# Nanobody substitutions against a Robbsia andropogonis thioesterase

Target, the thioesterase: MDAYGHVNNSMYFVYMDQLRILWLESLGLQRPVGQGPAVVNAFMNYRRQLIYPADIICTLYAKPPGRSSMNTRFDVRRQDQPDVVVSDGGATVVWTDYALGQSVPLPDALRARLPAPLA

Starting nanobody, numbered sequentially along the chain: QVQLQESGGGTVQPGGSLKLSCSAAPEIASRILLMGWFRQAPGQEREFVAGIARLRGPTYYADSVKGRFTISRDNAMNAVYLQMNSVKAEDTAVYYCAAFAAASLSIPVTAYLYWGQGTQVTVSS

Modelled complex:
């Protein structure tokens, strides 16, 4: 955050990353040692400027998964203007064997918590 | 109901030290993403002071307090502390604890900003 009271654009990435990690941790996933999520892409669109203090609402969503990947989406709104998106973004997460640098299938428990593909 | 409770405010001499504490109610503690401190002097806007994130604990400071104030937390993010050293007259303000916390842990996960009631810090000779 800068000295002028503006929300620094990089803080939206921090909010997004922290919310995703909190959610993943809450699932209590059992995973092999050395396997886990890796963010391979992230983006943010800045639509409006925020000035502190501002009561904000952040929301994390998930799209239907691939074999090894999931796409998350994220938005930020003011609590007093909830119909107006201040910023939106997302991240693509690939389940990865860190030592091998290879993708692995999403844990079944995680897949069960994501939206199902439509027929 | 009180979601965040500050303590540790008081009067301190210039150059002195003071430690503020903020505890989060158990019902929100496990869902906190970030906690931190803002302050407001009379007739001024509330300004950011320091913050600490849940993931690996990155810390953030306003330029006006860097090198003098240190933010820390417990492992469960149930409490956050602000160590104020080398305090100056301009540090006089009401200090507010703030927490950014998820309302639930089911997708879609929505997080909100919660405020404490504030604790007065007065720097005087």
């Amino acid at each position: 955050m800068d000295a002028y009271g503006h929300v620094n654009n990089s803080m939206y990435f921090v909010y997004m990353d922290q919310l995703r990690i909190l959610w993943l941790e809450s699932l209590g996933l059992q995973r092999p040692v050395g396997q886990g999520p890796a963010v391979v892409n992230a983006f943010m669109n800045y639509r409006r400027q925020l000035i502190y203090p501002a009561d904000i609402i952040c929301t994390l969503y998930a799209k239907p998964p691939g074999r090894s990947s999931m796409n998350t989406r994220f938005d930020v709104r003011r609590q007093d203007q909830p119909d107006v998106v201040v910023s939106d973004g997302g991240a693509t997460v690939v389940w990865t064997d860190y030592a091998l640098g290879q993708s692995v299938p999403l844990p079944d428990a995680l897949r069960a918590r994501l939206p199902a593909p439509l027929a | 109901q009180v979601q965040l409770q500050e303590s540790g405010g008081g009067t301190v001499q210039p150059g002195g030290s003071l430690k503020l504490s903020c505890s989060a109610a158990p019902e929100i503690a496990s869902r906190i993403l970030l906690m931190g401190w803002f302050r407001q002097a009379p007739g001024q806007e509330r300004e950011f002071v320091a913050g600490i994130a849940r993931l690996r604990g990155p810390t953030y400071y306003a330029d006006s307090v860097k090198g003098r104030f240190t933010i820390s937390r417990d492992n469960a993010m149930n409490a956050v502390y602000l160590q104020m050293n080398s305090v100056k007259a301009e540090d006089t303000a009401v200090y507010y604890c703030a927490a950014f916390a998820a309302a639930s842990l089911s997708i879609p996960v929505t997080a909100y900003l919660y405020w404490g009631q504030g604790t007065q810090v007065t720097v005087s000779s």

Nothing here was measured; all structures and outcomes are computed predictions.

## 1. I107P and T110D

In the starting design, the first template, CDR3 residue I107 lay against the target's W23, L60 and A62, while T110 hydrogen-bonded to target T59. Versus the template, the double variant was predicted to be an equally good binder.

The smaller proline kept only W23, whereas aspartate preserved the hydrogen bond and added contact with target I57. Gains and losses may have balanced.

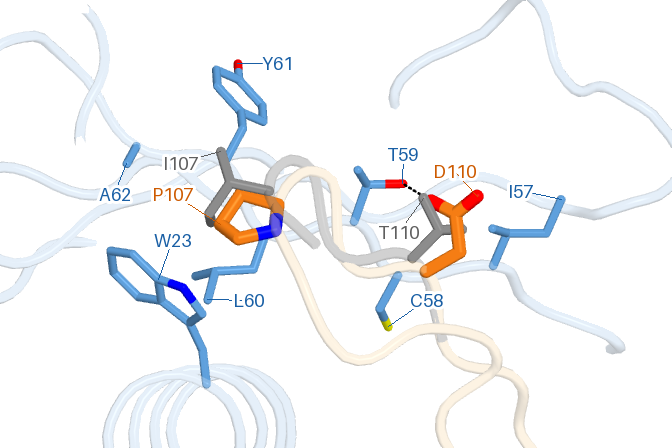
I107P and T110D (old side chains gray, new orange) beside target residues in blue, including W23, I57 and T59. The close-ups each come from a single predicted structure, whose polar contacts are dashed; only those that persist from model to model count as bonds in the text.

## 2. Y112H

Y112, in CDR3, rested on the target's I57. The predicted effect of Y112H was a wash.

Histidine only grazed target I56 and I57, suggesting that the tyrosine's packing contributed little.

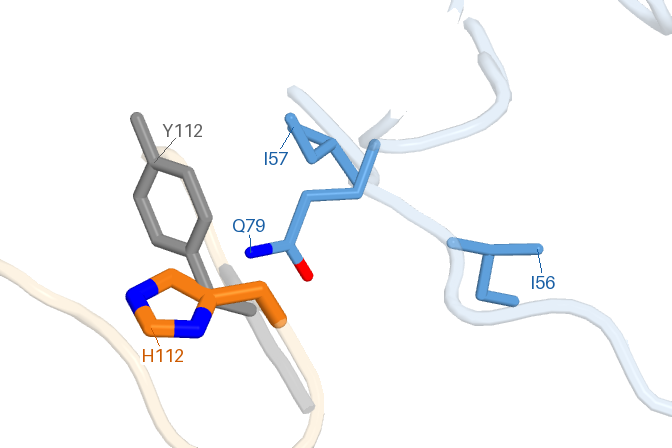
Y112H with target I56, I57 and Q79.

## 3. A102F and V109Y

In CDR3, A102 brushed the target's L19 and L22. V109 packed against target L19 and W23 and shared a backbone hydrogen bond with L60. This variant was expected to bind less tightly than the template.

F102 reached target L22, while Y109 left L19 and gained a hydrogen bond to S26. Either ring might have crowded the site.

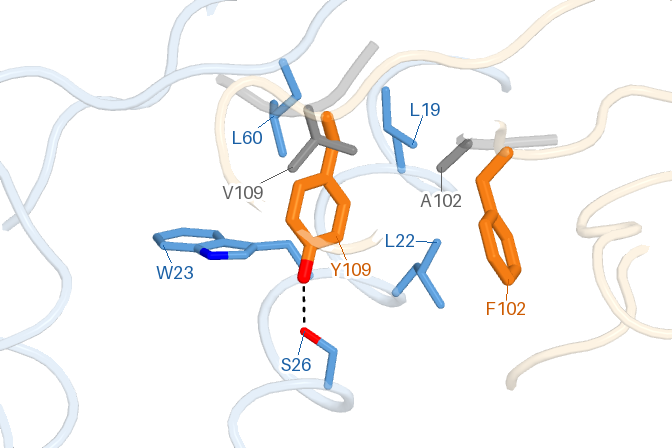
V109Y and A102F with target L19, L22, W23, S26 and L60.

## 4. L33I and V109L

CDR1 residue L33 touched the target's Q18, L19 and L22, and V109 sat against target L19 and W23. There was reason to expect stronger binding from this pair, which became the template.

Both new residues kept the same partners, although binder I107 lost some packing. The longer leucine might have filled its hydrophobic site better, but neither substitution was tested alone.

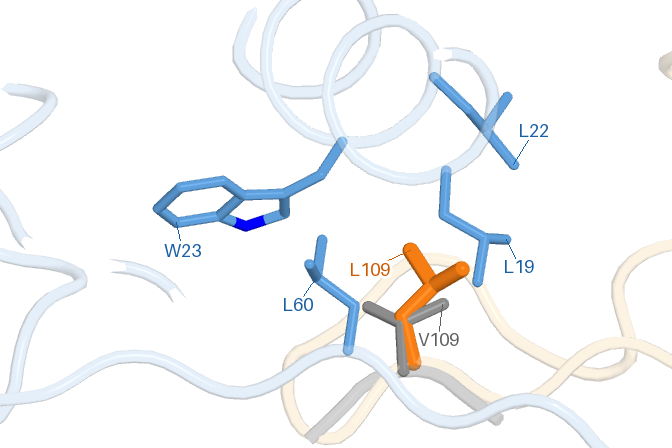
V109L with target L19, L22, W23 and L60.

## 5. L109F

The binder's L109 was nestled against target L19 and W23. The calculations placed L109F below the template.

Phenylalanine kept those partners and added target L22, but binder L105 lost its packing against target S26. A rigid ring was probably too bulky here, despite its wider reach.

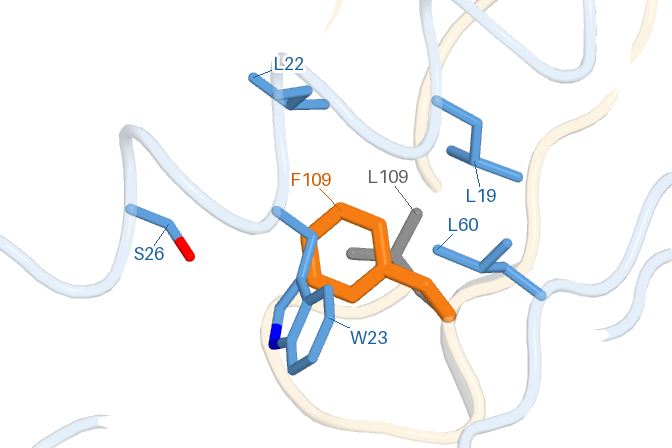
L109F with target L19, L22, W23, S26 and L60.

## 6. Y60E and P108S

CDR2 residue Y60 leaned on the target's V14 and hydrogen-bonded to Q18. P108, in CDR3, skimmed target T59, L60 and Y61. Versus the template, this variant was predicted to be the weaker binder.

Glutamate made no lasting contact, and serine remained peripheral. The added charge or the loss of proline's rigidity could have been responsible.

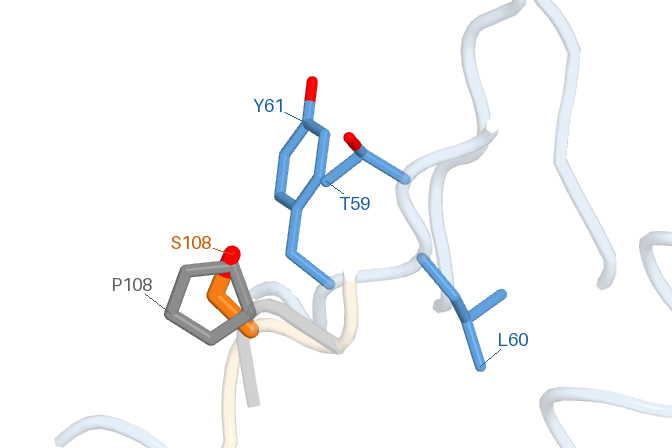
P108S with target T59, L60 and Y61.

## 7. F100I and P108R

CDR3 residue F100 packed against the target's Y15, L19 and C58, while P108 only skirted target T59 to Y61. The modelled result was a wash, leaving the template unchanged.

Isoleucine retained just Y15, and arginine lay along target T59 and Y61, perhaps compensating. Proline was apparently not essential at 108.

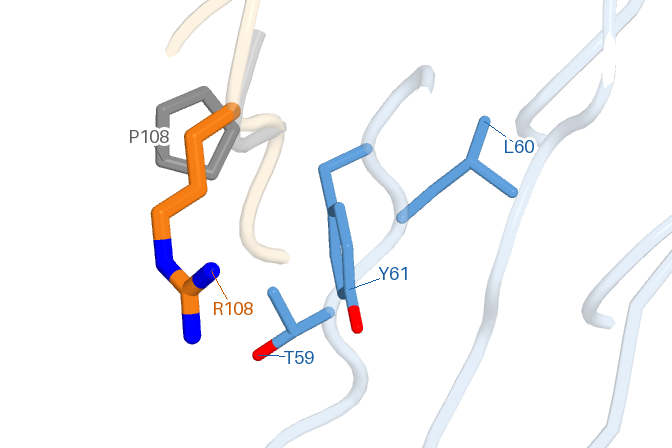
P108R with target T59, L60 and Y61.

## 8. I107Y and Y112S

The binder's I107 contacted target W23 and Y61, and its Y112 contacted target I57. The variant was expected to bind as well as the template, which was retained.

Y107 kept Y61 and hydrogen-bonded to the backbone of target A62. S112 bonded to target Q79 and the I56 backbone. Exposed hydrogen bonds often merely replace bonds to water, which may explain the lack of gain.

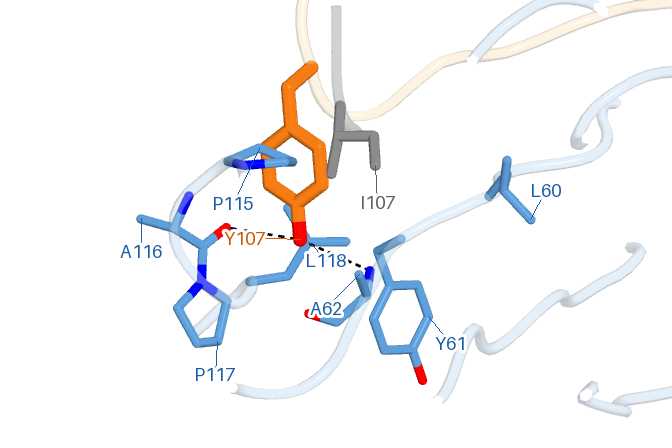
I107Y with nearby target residues, including L60, Y61 and A62.

## 9. R56Y and L109N

CDR2 residue R56 formed a salt bridge with the target's E25 but lay near the like-charged R31. L109 packed against target L19 and W23. There was reason to expect weaker binding from these substitutions.

Tyrosine touched target I21 and hydrogen-bonded to E25. Asparagine kept L19 and the backbone bond to target L60 but lost W23. A polar amide in a hydrophobic site was a plausible cause, as was the missing salt bridge.

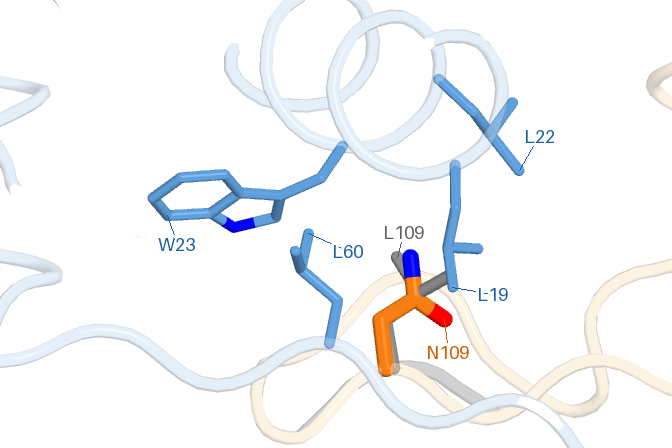
L109N with target L19, L22, W23 and L60.

## 10. A103L

A103, in CDR3, had no persistent contact with the target. The calculations placed A103L level with the template.

Leucine found no partner either, so its extra hydrophobic surface presumably went unused.

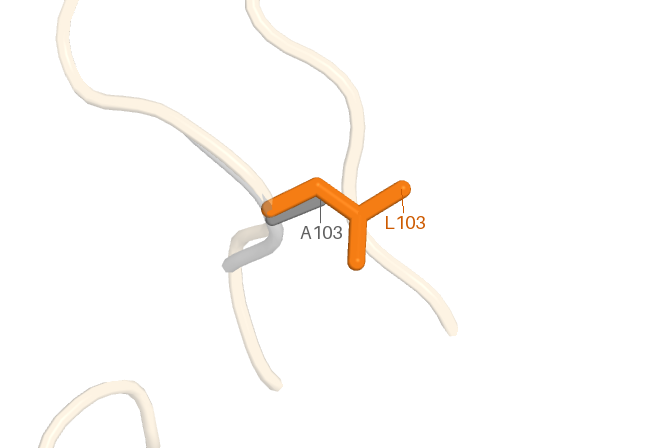
A103L, with no target residue near enough to draw.

## 11. Y60V

The binder's Y60 touched target V14 and hydrogen-bonded to Q18. Versus the template, Y60V was predicted to be an equally good binder.

Valine gave up both interactions, so they appeared dispensable. The setback in design 6 therefore more likely came from glutamate itself, from P108S, or from their combination.

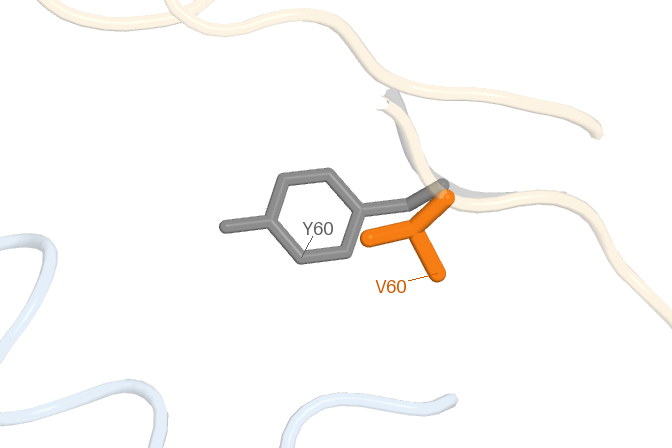
Y60V, with the old binder overlaid on the new pose and no target residue near enough to draw.

## 12. L55I

CDR2 residue L55 lay against the target's I21, L22 and E25. The predicted effect of L55I was an improvement, and it entered the template.

Isoleucine had the same partners, while the distant binder residue I107 regained target L60. Branching closer to the backbone may have suited this helical surface, though the contacts did not reveal a clear cause.

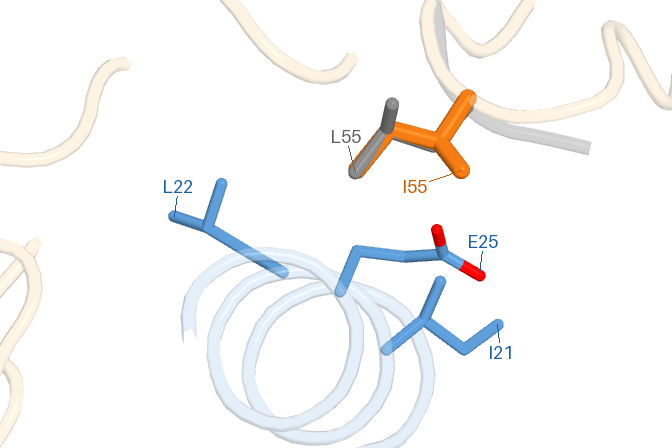
L55I with target I21, L22 and E25.

## 13. F100R and A111V

The binder's F100 contacted target Y15, L19 and C58. A111, also in CDR3, touched target L19 and shared a backbone hydrogen bond with C58. This variant was expected to bind as well as the template and was not carried forward.

Arginine hydrogen-bonded to target Y15 and lay against both Y15 and I56, while valine kept alanine's interactions. The pose shifted, with gains and losses elsewhere that may have cancelled.

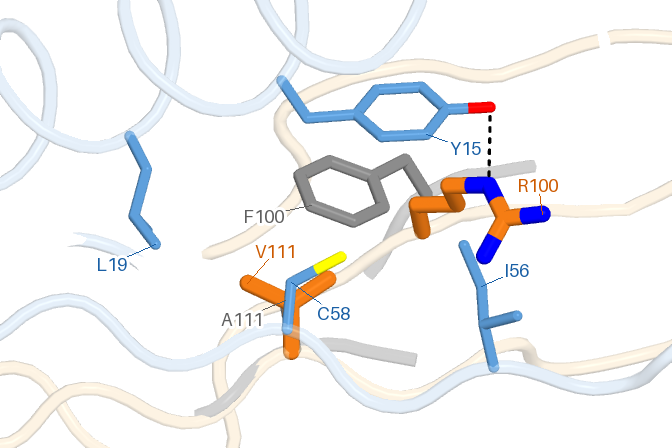
A111V and F100R with target Y15, L19, I56 and C58.

## 14. F100L and L105T

F100 still packed against the target's Y15, L19 and C58. CDR3 residue L105 rested on target L22 and S26, with its backbone hydrogen-bonded to S26. There was reason to expect stronger binding from this pair, which became the template.

Leucine kept only Y15, threonine preserved the interactions at 105, and binder I107 picked up target A62. Smaller side chains may have let the loop settle better, but neither substitution could be credited individually.

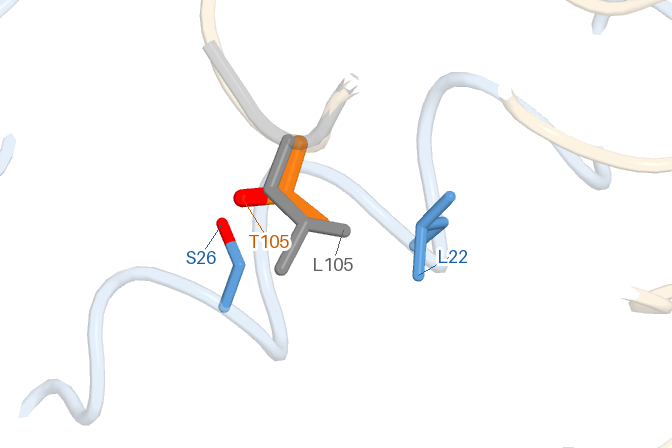
L105T with target L22 and S26.

## 15. A103L and I107L

The binder's A103 remained clear of the target, while I107 contacted target W23, L60, Y61 and A62. The calculations placed this variant level with the template.

L103 again found no partner, and L107 lost only A62, apparently a minor contact.

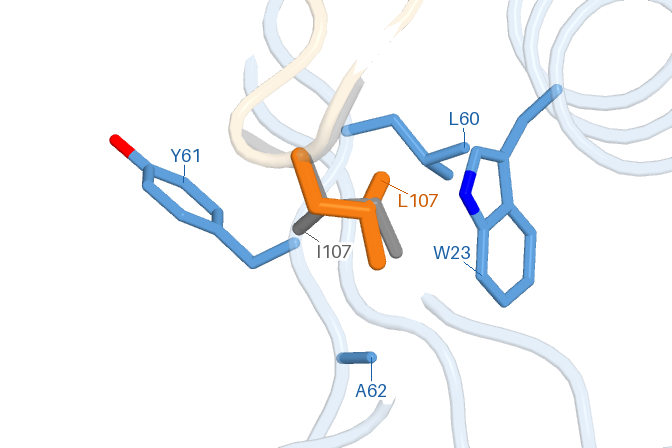
I107L with target W23, L60, Y61 and A62.

## The resulting nanobody

Design 14 was the best overall. It carried L33I, L55I, F100L, L105T and V109L, and was predicted to bind far better than the starting nanobody, with a confidently modelled interface.

Final sequence: QVQLQESGGGTVQPGGSLKLSCSAAPEIASRIILMGWFRQAPGQEREFVAGIARIRGPTYYADSVKGRFTISRDNAMNAVYLQMNSVKAEDTAVYYCAALAAASTSIPLTAYLYWGQGTQVTVSS

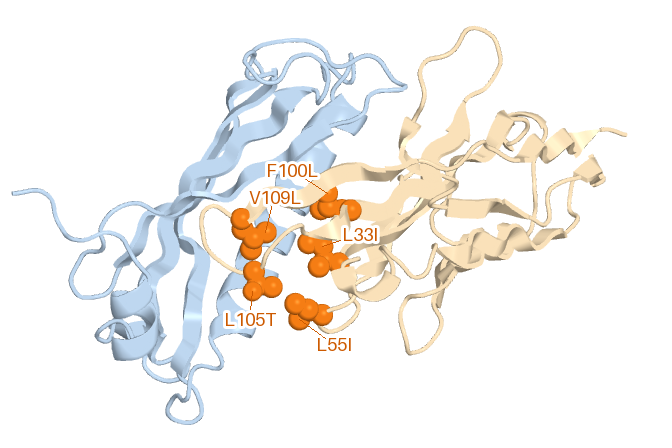
The final complex, with the target pale blue, the binder pale orange and side chains that differ from the start as orange spheres.

## What the predictions favor

The predictions favor compact, mostly aliphatic side chains against the target's helical face from Y15 to S26. Binder I33 covered target Q18, L19 and L22, I55 covered I21, L22 and E25, L100 met Y15, and T105 met L22 and S26. Of these, only I55 showed its benefit in isolation.

Alongside the helix, the backbone of binder residues 109, 111 and 113 paired with the target strand at L60, C58 and I56. Framework residues F38, R46 and W115 gathered around target Y52.

Binder position 109 appeared the most selective, favoring leucine against target L19, L22 and W23. Phenylalanine there lowered predicted binding by itself, and tyrosine and asparagine each appeared in a weaker pair. The pairing of Y60E with P108S is also best avoided.

Binder positions 103, 107 and 112 tolerated changes without predicted gain. Overall, the models favor fine adjustments of shape at existing hydrophobic contacts over added bulk or extra hydrogen bonds.